# Tuning a nanobody against a DUF7684 protein

The target is a DUF7684 domain-containing protein from Pseudomonadota.

Target sequence: MKKIVLLSNKKYSAESEDFLLSLINQGCELICFVGLDCESWEEAMDELAIGDGSNPKYITTTSHPAESLDEVINMAKHMKTGGSNNINVIEV

Starting nanobody, numbered sequentially along the chain: QVQLQESGGGLVMTGGSLRLSCAVSGRTSSIKTVAWFRQAPGKEREFVSGMTWDGSSTYSADSVKDRFTISRDKTKNTVYLQMNSLKPEDTAVYYCAATEVSFRNDPGNEDLYLYWGQGTQVTVSS

Backbone model:
Amino acid sequence: MKKIVLLSNKKYSAESEDFLLSLINQGCELICFVGLDCESWEEAMDELAIGDGSNPKYITTTSHPAESLDEVINMAKHMKTGGSNNINVIEV
Amino acid sequence: QVQLQESGGGLVMTGGSLRLSCAVSGRTSSIKTVAWFRQAPGKEREFVSGMTWDGSSTYSADSVKDRFTISRDKTKNTVYLQMNSLKPEDTAVYYCAATEVSFRNDPGNEDLYLYWGQGTQVTVSS
């Protein structure tokens, strides 16, 4: 699992921390946030990927407060990653 | 925290039927999707069948879609997998899994499931 487009329907909160951590630990390379509060979701993902700074994970994160889900999916198709080009499109 | 507990596995003859149960407890309000996965000896774990927690959608792998049915009892927070016309190749450990997301594509990516049960063995003998 290398590319994720995440459509948010709720504000980010700490209850989603474990899910984002699981994506990091499973080898996510790109995650694009779109929808409600997507900039906060992106910031949280960035902070979790850094952790305490001793073993940061490299993940490209983006947020798209003014773009449609389809526009973000199309953009994600053209971004290069080291692995599979399959995109998982999920909703929270 | 969400806990999953599978039950109902066992030995069954080819052509037989079995129903697996998954008791779901804890913070179930966060769950959006539940699914069954299976792992045969020496093979990677694979998606079997899944459904949205509210029951609006179901998904099944092509190899089982005419034989296995996923369902949920909303009053008991229990997920079922009805397995009919069982074959020796269905022999595996079956896992119940849950996640806090719904899927616009590919509900079979196990990396997106946060909560897992310990598994229940199903053995189909000829």

Every structure here is predicted, and every verdict on binding is computed from those models rather than measured.

## CDR3 and CDR1 beside target D18 and V92

The first mutant carries L114N in the nanobody's CDR3 loop, and its predicted binding is much weaker than that of the starting design, our baseline. The leucine rests against D18 in a target helix. With asparagine, the nanobody can no longer be placed reliably on the target, which suggests that the leucine's nonpolar bulk matters even beside an acidic residue.

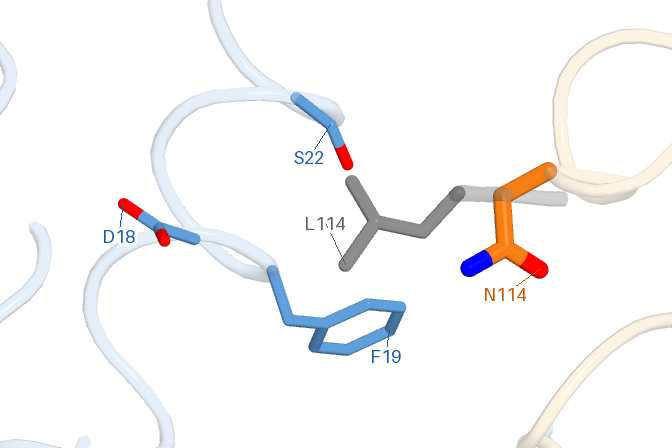
L114N near target D18, F19 and S22, with the old side chain in gray, the new one in orange and target residues in blue. In every panel, a dashed line is a polar contact in that particular model; some don't hold up in repeat predictions, and the text doesn't count them.

K32F, in CDR1, also makes predicted binding much weaker. The lysine only grazes target V92, yet replacing its flexible, charged side chain with an aromatic ring leaves no dependable model of the complex. So faint a contact does not explain the loss.

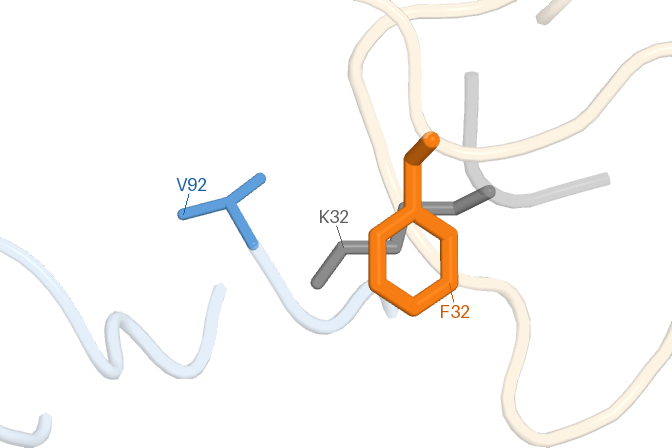
K32F beside target V92.

## CDR3 around target M1, Q26 and N88

With D111N, predicted binding is essentially unchanged. The binder's aspartate lies against target M1 and Q26. Asparagine, similar in shape but uncharged, gives up M1, stays against Q26 and adds a backbone hydrogen bond to it. The gain and loss may roughly cancel, and the baseline keeps D111.

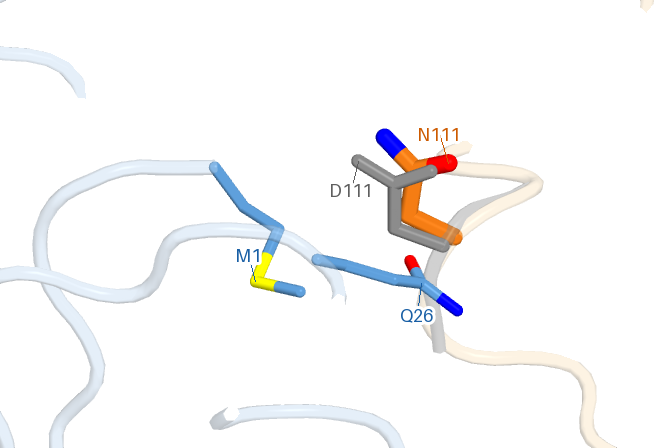
D111N with target M1 and Q26.

Nearby, N109R weakens predicted binding sharply. The original asparagine forms a hydrogen bond with N88 on a target strand, while the arginine mutant has no convincing docked arrangement. A long, positively charged side chain probably cannot reproduce the close pairing of these short amides.

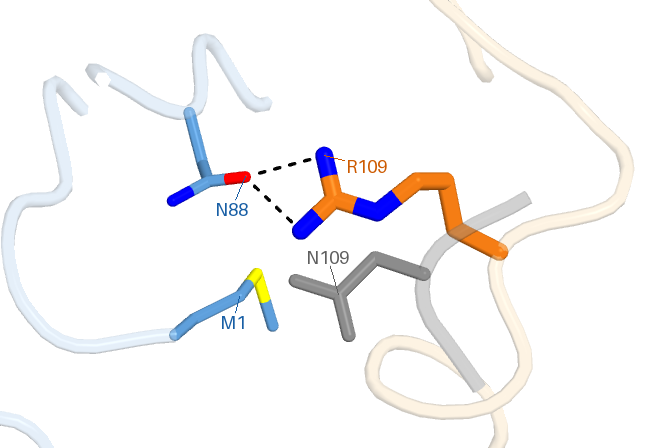
N109R with target M1 and N88.

L112M leaves predicted binding about where it was. Leucine sits against target N88 and I90. The more flexible methionine keeps those neighbors and also reaches target M1 and I4, while binder D111 gains a backbone hydrogen bond to target Q26. The site seems to accept either hydrophobic side chain, but the extra contacts bring no clear benefit, so L112 stays.

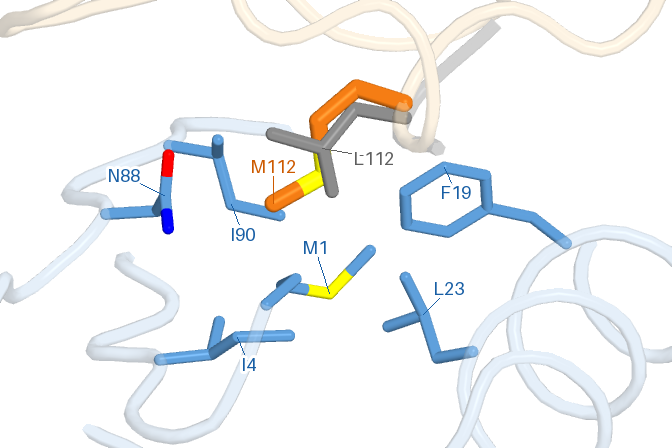
L112M among target M1, I4, F19, L23, N88 and I90.

## Along the target strand at I90 and E91

Predicted binding is far weaker for F103N. The binder's phenylalanine lays its ring against target I90, a natural pairing of nonpolar surfaces. A small, polar asparagine is unlikely to cover an isoleucine as well, which may be why this mutant yields no trustworthy complex.

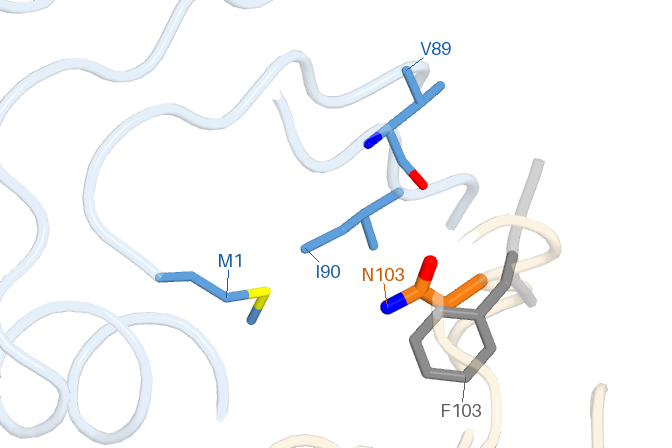
F103N near target M1, V89 and I90.

One position earlier, S102L makes predicted binding much stronger. Serine holds target E91 through a hydrogen bond between their backbones. Leucine preserves that bond and adds side-chain packing against E91, plausibly because a glutamate offers a nonpolar stem beneath its charged tip. Elsewhere, binder L112 loses its contact with target I90. The S102L mutant becomes the baseline.

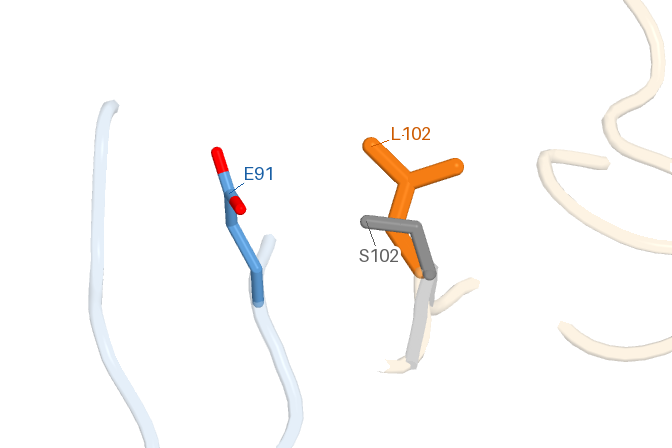
S102L beside target E91.

## CDR3 across the target's helices and strands

Adding N109P gives weaker predicted binding than the new baseline. Asparagine touches target N88 and hydrogen-bonds to it, whereas proline, which has no polar side chain, meets the target's helical S22, L23 and Q26 as the nanobody shifts position.

The change spreads along the loop. Binder F103 and L112 pick up target M1 and F19, respectively, and binder D111 trades packing on target M1 for a hydrogen bond to S22. Meanwhile, binder V101 and N105 stop packing against target I90 and V89. The new contacts apparently do not repay those lost along the strand, and N109 is retained.

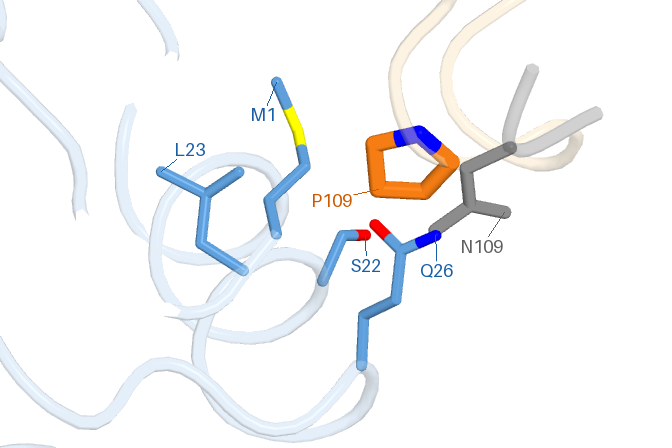
N109P with target M1, S22, L23 and Q26, with the old binder laid onto the new pose.

R104L produces a large drop in predicted binding. The binder's arginine lies against target V89, bonds to it backbone to backbone, and forms a salt bridge with target E91. Leucine keeps the backbone bond and touches target L7, V89 and E91, but it has no charge to offer the glutamate. The missing salt bridge is the likeliest cause.

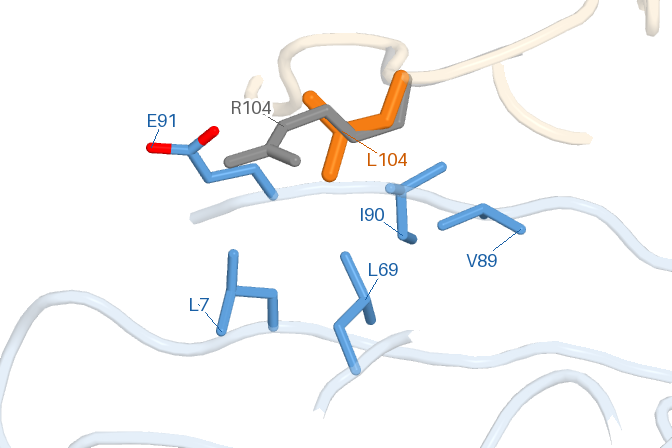
R104L among target L7, L69, V89, I90 and E91.

The L114G mutant is predicted to bind much more weakly. In this baseline the leucine only brushes target D18, F19 and S22, yet with glycine the nanobody's placement becomes uncertain. Together with L114N, this suggests that the leucine does more than its light contacts show, perhaps by supporting the shape of CDR3.

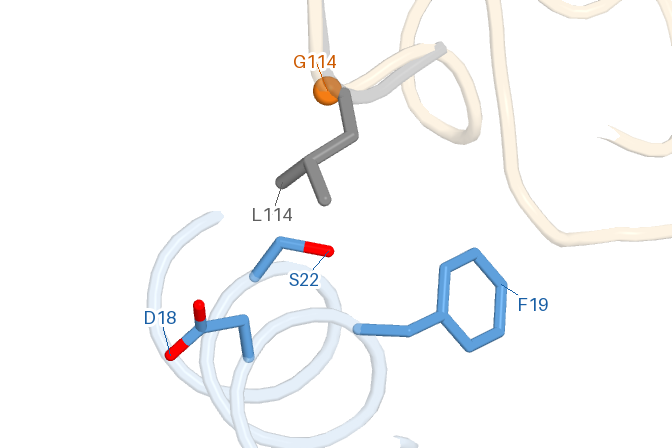
L114G near target D18, F19 and S22, with the mutant laid onto the earlier design's pose.

For L112I, predicted binding is also far weaker. The baseline leucine now nestles against target M1 and N88, and its isomer gives no reliable bound structure. Since methionine is tolerated in the starting design, shape may matter as well as hydrophobicity: isoleucine branches right next to the backbone, while leucine and methionine do not.

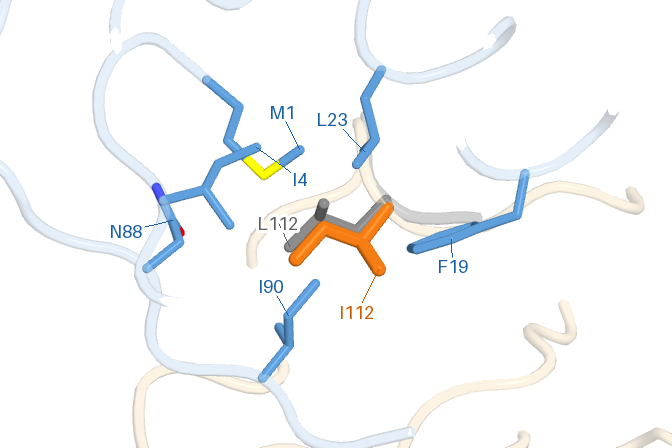
L112I among target M1, I4, F19, L23, N88 and I90.

D106S greatly weakens predicted binding. The binder's aspartate makes only glancing contact with target N88, and serine has no lasting contact with the target at all. That small difference does not account for the result, though the aspartate could be helping to organize the loop itself.

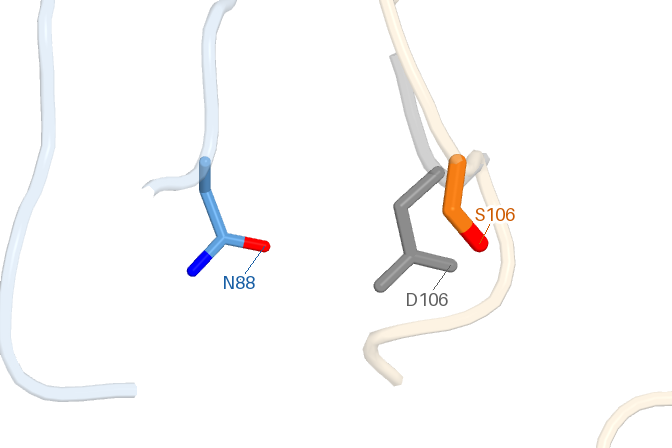
D106S beside target N88.

With E100Y, predicted binding again comes out much weaker. Glutamate skims target E15 and F19, whereas tyrosine settles against F19, and binder L112 gains contacts with target F19 and I90. These changes look favorable and leave the loss unexplained. More contact does not guarantee a better prediction.

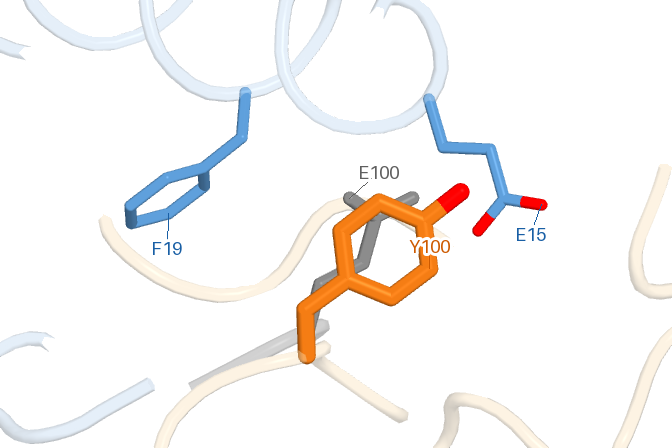
E100Y with target E15 and F19.

D111N returns, now on top of S102L, and this time predicted binding is much weaker. In this baseline, the aspartate hydrogen-bonds to the backbone of target M1, an interaction absent from the starting design. Asparagine still touches target M1 and Q26, but exchanges that bond for a backbone hydrogen bond to Q26. Having the M1 bond to lose may explain why a previously neutral mutation is now costly.

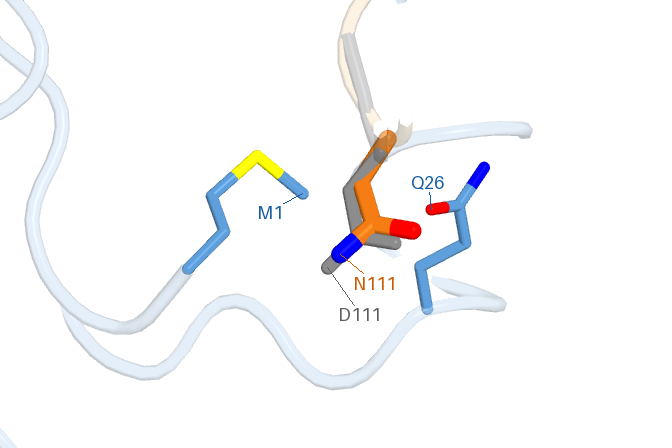
D111N with target M1 and Q26.

R104M leaves predicted binding far weaker than the baseline's. Methionine retains the backbone pairing with target V89 and lies against target L69, V89 and E91, but the arginine's salt bridge to E91 is gone. Leucine and methionine thus fare alike despite their different shapes, which points to positive charge as the important feature.

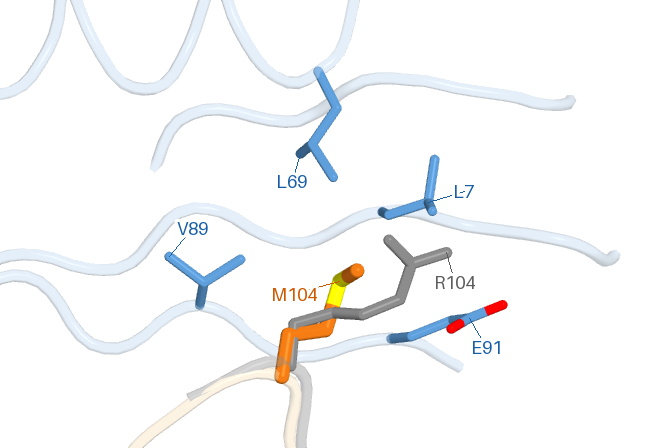
R104M among target L7, L69, V89 and E91.

## Around target F19 and N88

T99V, near the start of CDR3, makes predicted binding stronger. Threonine hardly reaches F19 on the target helix. Valine has nearly the same shape, with a methyl in place of the hydroxyl, and it packs against the phenylalanine, probably a better match for that nonpolar ring.

Elsewhere, binder D106 gains a hydrogen bond to target N88 and binder L114 settles against target D18, while binder N109 and D111 lose their packing on target N88 and M1, respectively. T99V joins S102L in the baseline.

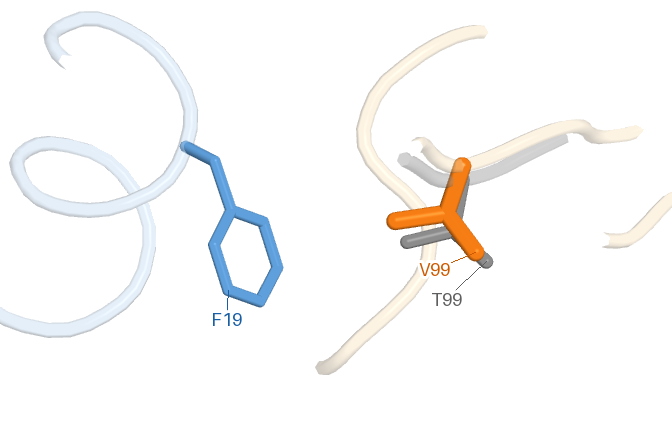
T99V beside target F19.

On this baseline, N105V makes predicted binding much weaker. The asparagine hydrogen-bonds to the backbone of target I87 and V89 and also leans on V89. Valine's side chain cannot make such bonds, and it keeps no stable contact with the target. Binder D106 loses its bond to target N88 as well. New packing of binder R104 on target E91 and a backbone hydrogen bond from binder D111 to target Q26 apparently fail to compensate.

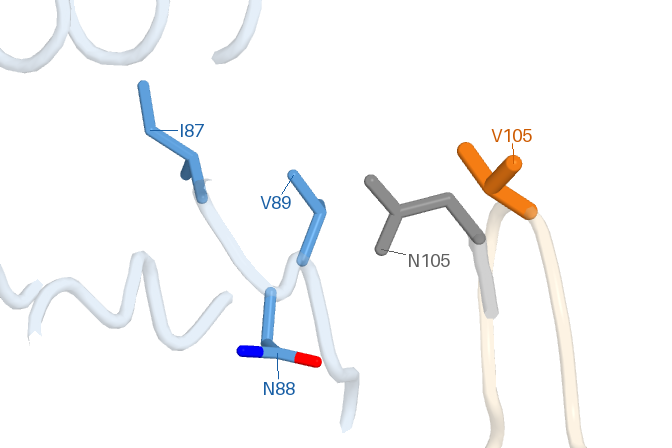
N105V with target I87, N88 and V89.

Predicted binding falls steeply with L112D. Leucine contacts target M1 and N88, while the aspartate mutant cannot be docked with any confidence. A short, charged side chain is probably a poor fit beside the target's methionine. Taken with the methionine and isoleucine mutants, this suggests that the position needs a hydrophobic residue of the right shape.

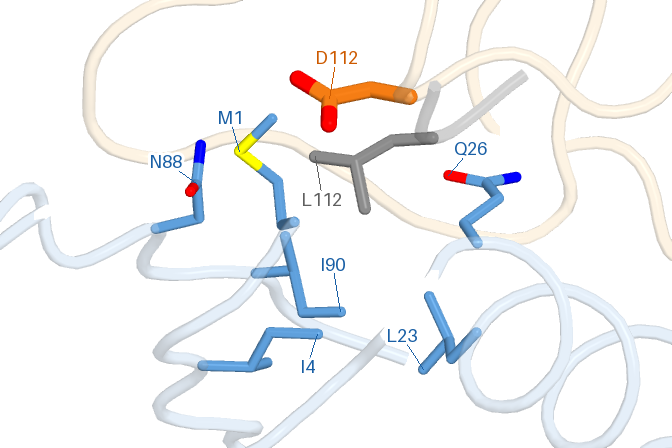
L112D among target M1, I4, L23, Q26, N88 and I90.

## The whole interface

The best design combines T99V and S102L. Its predicted binding is much stronger than the starting nanobody's, and its interface is modelled with confidence.

Final sequence: QVQLQESGGGLVMTGGSLRLSCAVSGRTSSIKTVAWFRQAPGKEREFVSGMTWDGSSTYSADSVKDRFTISRDKTKNTVYLQMNSLKPEDTAVYYCAAVEVLFRNDPGNEDLYLYWGQGTQVTVSS

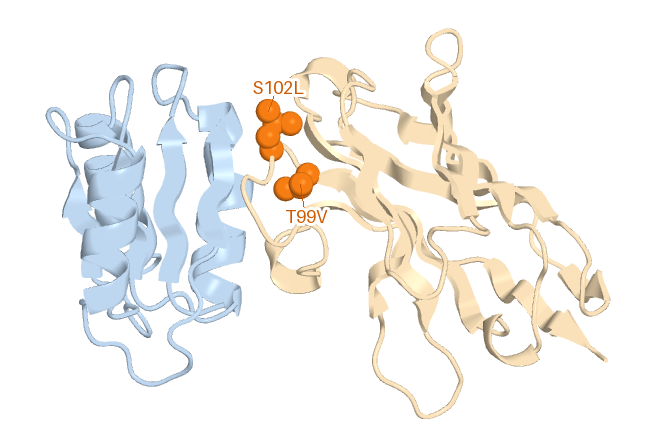
The final complex, with the target in pale blue, the binder in pale orange and the side chains changed by T99V and S102L as orange spheres.

The predictions favor a CDR3 that runs along the target's N88 to V92 strand while covering F19 on the helix. Binder positions 102 and 104 pair with the backbone of target E91 and V89, and their side chains matter too: leucine at 102 packs against E91, and arginine at 104 supplies its opposite charge.

Nonpolar side chains are favored around this pairing. Binder V99 meets target F19, V101 spans target F19, I90 and V92, F103 covers target I90, and L114 rests on target D18 and F19. Position 112, beside target M1 and N88, suits leucine or, at least in the starting design, methionine.

Short polar side chains complete the modelled interface. Binder N105 bonds to the backbone of target I87 and V89, while D106 and N109 bond to target N88. Binder D111, beside target Q26, is preferred over asparagine once S102L is present.

The predictions argue against removing the charge at binder position 104, putting small or polar residues at 103 or 114, placing isoleucine or aspartate at 112, and giving up the asparagines at 105 and 109. They also counsel care with binder K32, E100 and D106, where the substitutions tried are costly even though the residues they replace make little contact with the target.